# Fitting a minibinder to an actinomycete monooxygenase

How do you hold on to a surface that is greasy in places, charged in others, and offers exposed backbone as well? That was the problem posed by this site on a monooxygenase from Actinomycetes, where methionines and aromatic rings lay alongside arginines and acids.

Here is the target: MSQDSRQDADVAPVTFVNVIEVPADQVERFVATWRERARIMSTAPGFRDSRLHRALSSETRFQLINVAHWDSRGAWQAAMANPEFRARMRALEDDPDITVSANPALYEVVAGFGEQLDE

And here is the starting binder, 75 residues long: MSEEELEELLEKYEELLELLKEAFANTPGPHFFLNVARIFAGSADEEYFENGNPEKFEEAVENFEYYLEEFLERQ

Predicted starting complex, target first:
Amino acid sequence: MSQDSRQDADVAPVTFVNVIEVPADQVERFVATWRERARIMSTAPGFRDSRLHRALSSETRFQLINVAHWDSRGAWQAAMANPEFRARMRALEDDPDITVSANPALYEVVAGFGEQLDE
Amino acid sequence: MSEEELEELLEKYEELLELLKEAFANTPGPHFFLNVARIFAGSADEEYFENGNPEKFEEAVENFEYYLEEFLERQ
């Protein structure tokens, strides 16, 4: 069994998580614009799925969390270079009617329960 | 790419890293472009120092630069 190494992470599946702070009254507008960005990303090689989760309470600080799965870190990185995606991200940042803070990162599974994997 | 081109790219990368550090120090919260820029900076570091791959280093630096500059232009 191959030993885990940081170089091998470029070919292993990754989880993208974006923790989003947005005012509760802007959530529906954000979701609408997110659908267009997700559509673009869904056409990228190596895309698996993406879900945008909404907090059940308006008092929750991070009203939205996006969790997405990709075949590899490289696939995600290539998708982030897509000009249509970049244009939509610039439009979001330039929208004076949306206040958002986002903390995206890539993750690997290091432990789990109830999955098919050994350990 | 030539050794001269690689040296220039490395200098550019180091300058971008300094700007990234300053951007994080001066930014009062998380920001999508800034965090994505940091992910690409990490990729550039791996491609140059661990993998020795100048073409992938260049690609990572270009993506690093894109997201960092888009962030900085909006500050």

Nothing was measured in a lab; structures and outcomes alike were computed predictions. The binder met the site with a loop and its second and third helices. Let's follow each candidate against its parent, the best design up to that point.

## 1. H31L/F32M

Carrying H31L/F32M, the binder was predicted to bind far worse than its parent. Loop residue H31 had hydrogen-bonded to target E93 and A102, while F32, on helix 2, nestled among target N18, M80, M89, A102 and P104. The candidate could not be placed reliably, so no new contacts explained the loss.

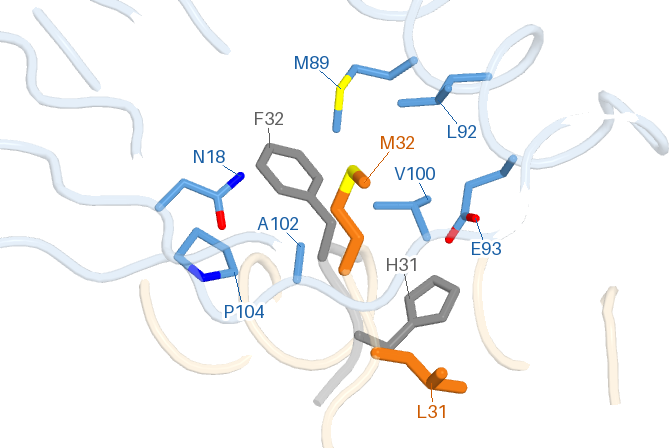
H31L/F32M near target M89, E93, A102 and P104, with old side chains gray, new ones orange and target residues blue. Throughout, dashed lines are the polar contacts of just the one model drawn; some don't hold up in repeat predictions, and the text doesn't count them.

## 2. N35D/I39L

According to the model, N35D/I39L likely diminished binding. On helix 2, D35 still touched target P104 but lost the hydrogen bond to target N103, and L39 met target W76 as isoleucine had. The new charge or the altered branching may have fitted poorly.

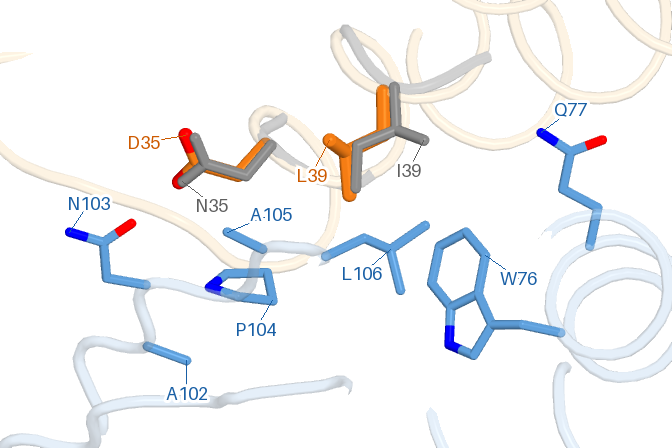
N35D/I39L beside target W76, N103 and P104.

## 3. N35Y/E46Q

Grafting N35Y/E46Q onto the parent left its predicted grip about the same. Y35 lay against target N103 and P104, perhaps making up for its lost hydrogen bond. Farther along helix 2, Q46 swapped a salt bridge with target R73 for a hydrogen bond, but escaped the like charge of target D10. The parent stayed.

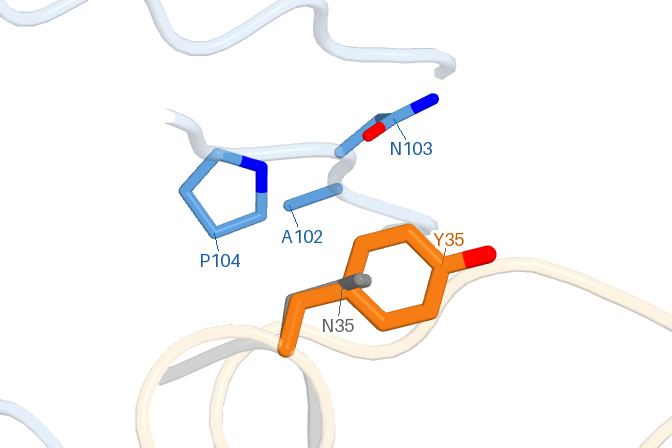
N35Y beside target A102, N103 and P104.

## 4. S43H/R74W

Binding was computed for S43H/R74W, and the pair hurt it badly. H43, on helix 2, kept serine's hydrogen bond to target Q77 and added target R73. On helix 3, W74 traded a salt bridge with target D94 for contact with target E93, and binder E70 no longer rested against target R90. Losing the salt bridge may have outweighed the gains.

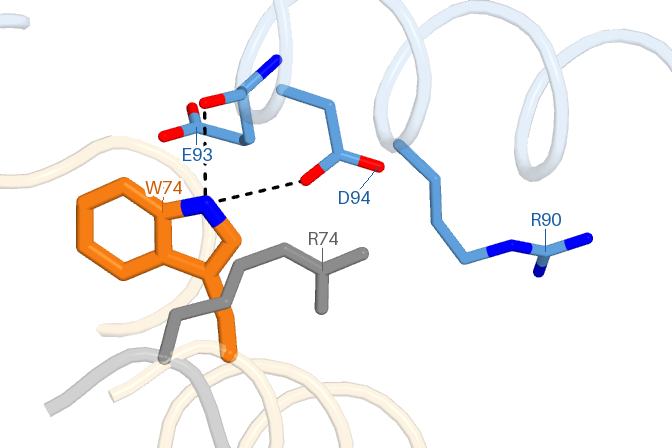
R74W near target R90, E93 and D94.

## 5. H31N/N63W

For H31N/N63W, expected binding was weaker than the parent's. N31 kept the backbone bond to target A102 but released target E93. On helix 3, W63 leaned on target A81 and R86, giving up asparagine's hydrogen bond to that arginine. Binder F32 and Y67 also lost contacts, so perhaps the bulky ring disturbed the fit.

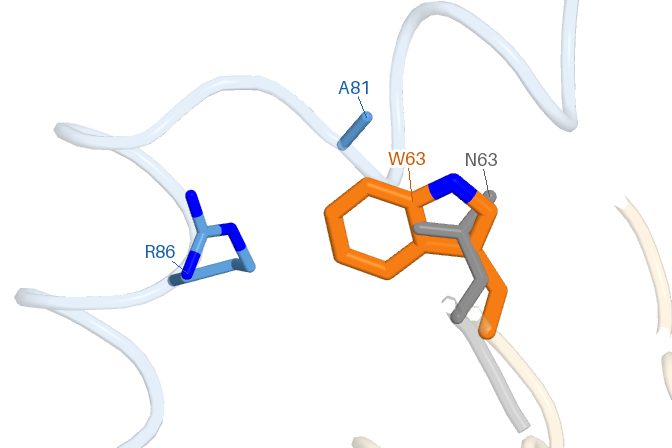
N63W beside target A81 and R86.

## 6. F33K/E47D

In the prediction, F33K/E47D seemed to bind far less strongly than the parent. On helix 2, F33 had covered target M89 and E93, and E47 had sat near target D10. No dependable complex emerged. Since E47D conserved the charge, putting lysine against methionine was the likelier culprit, though it was not tested alone.

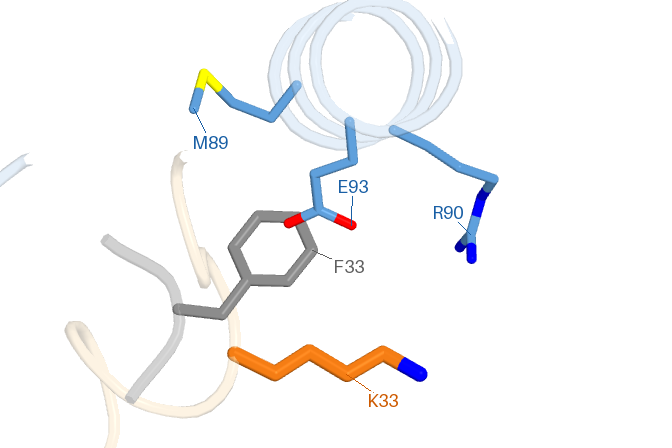
F33K near target M89, R90 and E93.

## 7. F32W/E70P

With F32W/E70P, the binder was severely impaired in modelled binding. F32 had occupied the hydrophobic patch around target M80 and M89, and E70 had touched target R90; the new arrangement was uncertain. Proline lacks the backbone hydrogen that a helix relies on, so E70P may have disrupted helix 3.

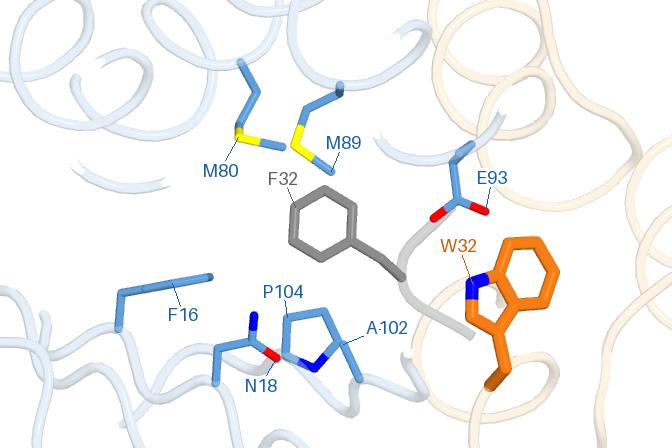
F32W, laid onto the parent's pose, among target F16, N18, M80, M89 and P104.

## 8. N51L/R74H

The model suggested that N51L/R74H weakened binding. L51, on helix 2, only grazed target R73, where asparagine had made no lasting contact. H74 rested against target R90 but lost the salt bridge to target D94. Although binder E70 gained one with target R90, the result again hinted that arginine's reach and charge mattered.

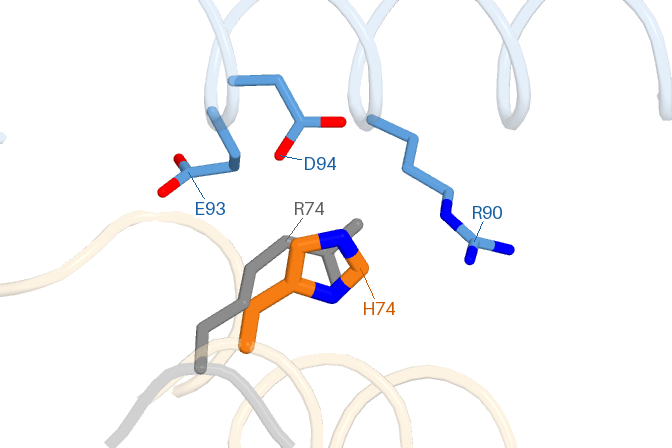
R74H near target R90, E93 and D94.

## 9. N51Y/N63Q

Adding N51Y/N63Q to the parent improved its predicted grip. Q63 kept the hydrogen bond to target R86 while reaching target A81 and bonding to the backbone of target Q77. Y51 merely brushed target R6, A9 and R73. Glutamine's extra methylene plausibly extended the amide's reach, but the mutations were not separated. This candidate became the parent.

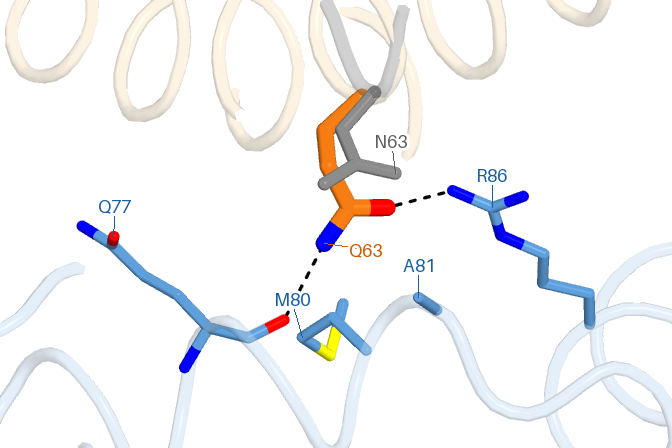
N63Q among target Q77, M80, A81 and R86.

## 10. V36E/N53D

When binding was modelled for V36E/N53D, it suffered greatly. V36, on helix 2, had sat against target M80. Glutamate lodged among target W76, M80 and P104, and binder F32 lost that methionine. Loop residue D53 gained a salt bridge with target R6, probably too little to repay burying a charge.

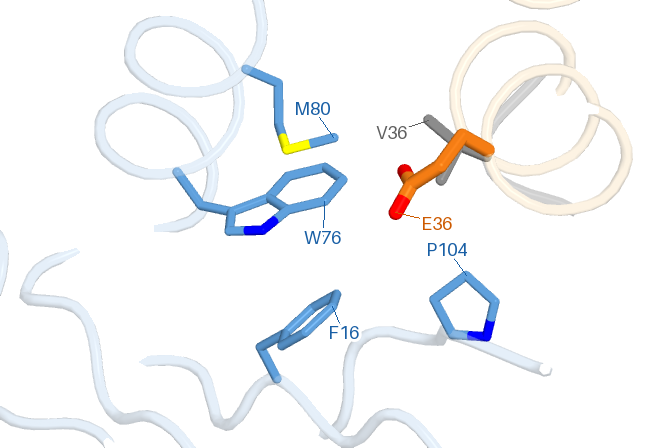
V36E among target F16, W76, M80 and P104.

## 11. P30T/Y66W

For P30T/Y66W, binding was expected to be on par with the parent's. In the loop, T30 exchanged proline's contacts with target S101 and N103 for a backbone bond to target A102. On helix 3, W66 lay along target R86 and R90 without tyrosine's hydrogen bond. These may have been even trades, and neither was kept.

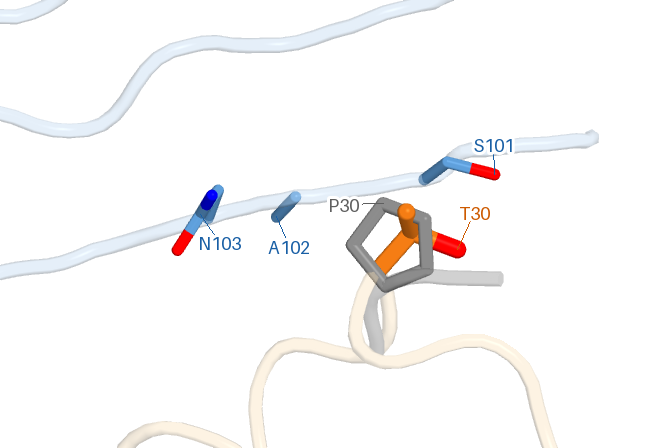
P30T beside target S101, A102 and N103.

## 12. P30H/F40Y

As modelled, P30H/F40Y appeared to bind much more weakly than the parent. H30 gained a backbone bond to target A102 but left target N103. On helix 2, Y40 lost target W76 and bonded to the backbone of target Q77, while binder Q63 lost its hold on that backbone and on target A81. The added hydroxyl may have displaced the glutamine.

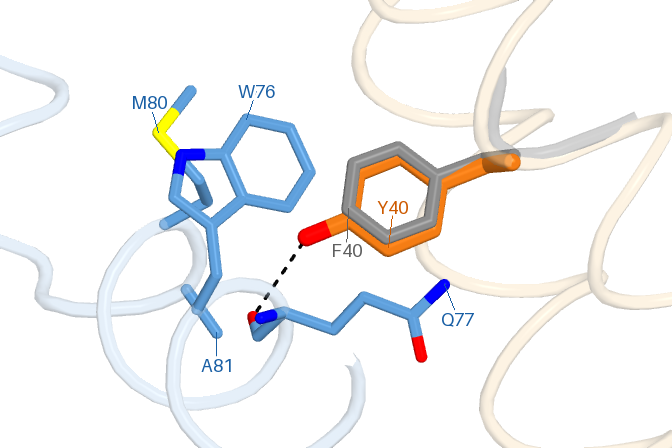
F40Y among target W76, Q77, M80 and A81.

## 13. F32R/K56D

Bearing F32R/K56D, the binder was greatly impaired in predicted binding. R32 formed a salt bridge with target E93 but abandoned phenylalanine's contacts with target N18, M80 and P104. D56, at a previously unengaged spot on helix 3, scarcely reached target R6. An ion pair apparently could not replace the ring's hydrophobic contacts.

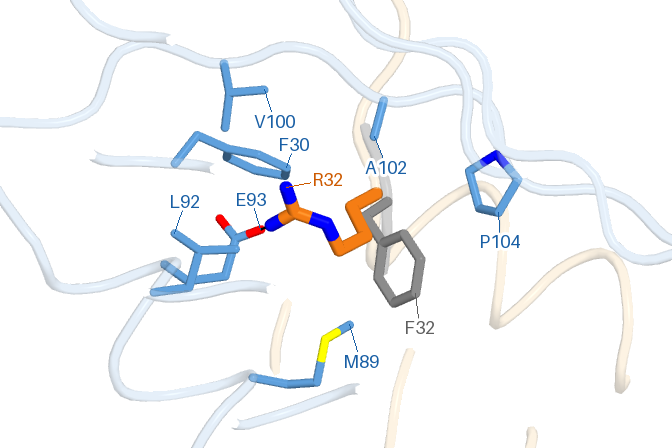
F32R near target M89, L92, E93 and A102.

## 14. H31S/A60L

By the model's account, H31S/A60L likely enhanced binding. S31 gave up the hydrogen bond to target E93 and only skimmed target A102, so that bond was evidently dispensable. On helix 3, L60 reached target Q77, which alanine had not. Added contact surface or a less crowded loop could have helped. Both mutations went forward in the new parent.

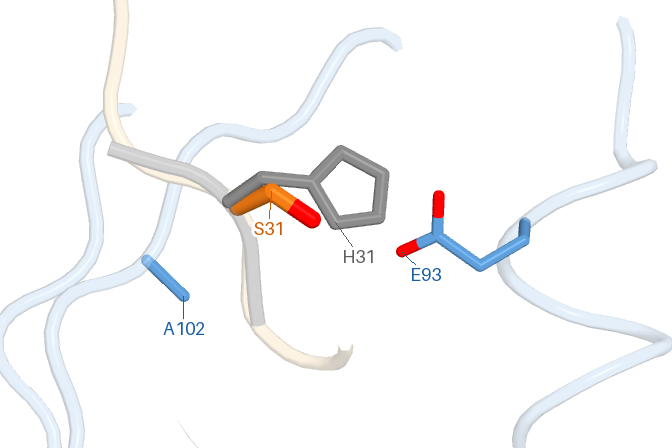
H31S near target E93 and A102.

## 15. F32W/N35Y

Putting F32W/N35Y into the parent left its computed grip essentially unchanged. W32 retained phenylalanine's partners and added target F85. Y35 traded a hydrogen bond to the backbone of target A102 for contact with target N103. The parent stayed, but tryptophan's acceptance here pointed further toward proline as the trouble in candidate 7.

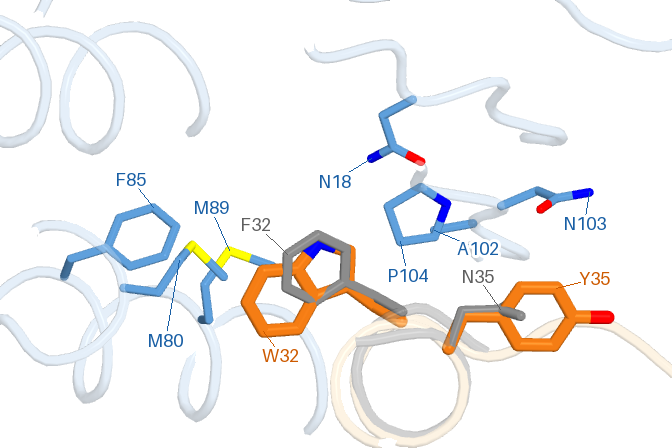
F32W/N35Y among target M80, F85, M89, N103 and P104.

## 16. N53T/L60H

Binding was predicted for N53T/L60H, which neither clearly helped nor hurt. T53 remained peripheral, just brushing target Q3 and R6. H60 touched target Q77 as leucine had, though binder S43 lost its hydrogen bond there. Either side chain seemed able to supply that contact, and the parent was retained.

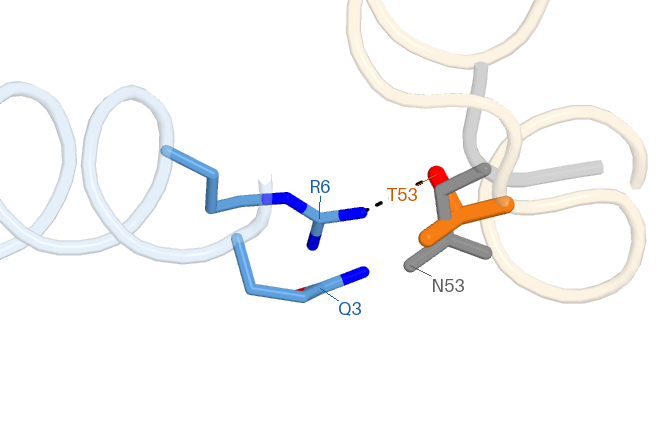
N53T near target Q3 and R6.

## 17. T27A/G29K

For T27A/G29K, expected binding was stronger than the parent's. Neither loop position had steadily touched the target, and A27 still did not. K29, however, hydrogen-bonded to the backbone of target V100, while binder P30 gained a backbone bond to target A102 and contact with target N103. Together, the mutations may have seated the loop better along the target's strand. Both were kept.

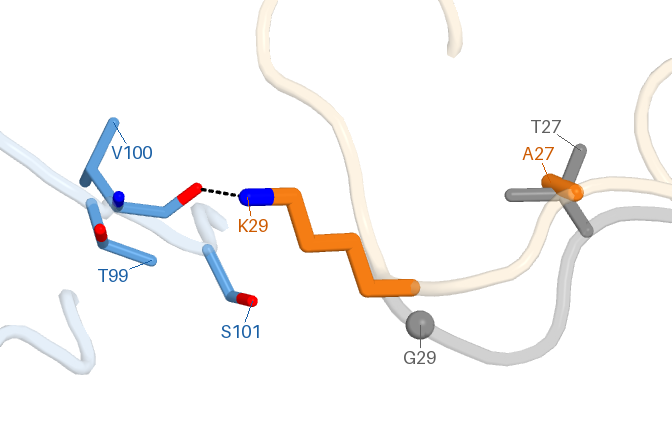
T27A/G29K near target T99, V100 and S101.

## What this target wants

That last candidate was the best overall. It carried T27A/G29K/H31S/N51Y/A60L/N63Q and was predicted to bind far better than the start, with a confidently modelled interface.

Here is its sequence: MSEEELEELLEKYEELLELLKEAFANAPKPSFFLNVARIFAGSADEEYFEYGNPEKFEELVEQFEYYLEEFLERQ

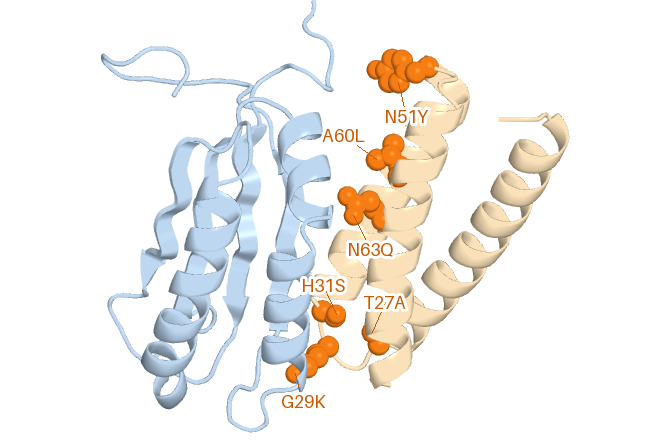
The whole final complex, with the target pale blue, the binder pale orange and side chains that differ from the start as orange spheres.

So what should you take away? The predictions favored a hydrophobic face on helix 2, with binder F32, F33, V36, I39 and F40 covering target W76, M80, M89 and P104. Binder position 32 appeared to need an aromatic ring, either phenylalanine or tryptophan.

Around that face, they favored polar side chains with reach: binder Q63 spanning target Q77 and R86, and binder R74 pairing with target D94. They also favored a loop bonded to the target's backbone through K29 and P30, and a side chain at binder position 60 long enough to meet target Q77. Binder Y66 and Y67 supplied rings against target R86.

Because mutations came in pairs, individual blame remains an inference. Still, the predictions argued against charge at binder positions 32, 33 and 36, a hydroxyl at 40, a bulky ring at 63, proline within helix 3, and replacing R74. New salt bridges at the rim never rescued a candidate that had disturbed the hydrophobic center.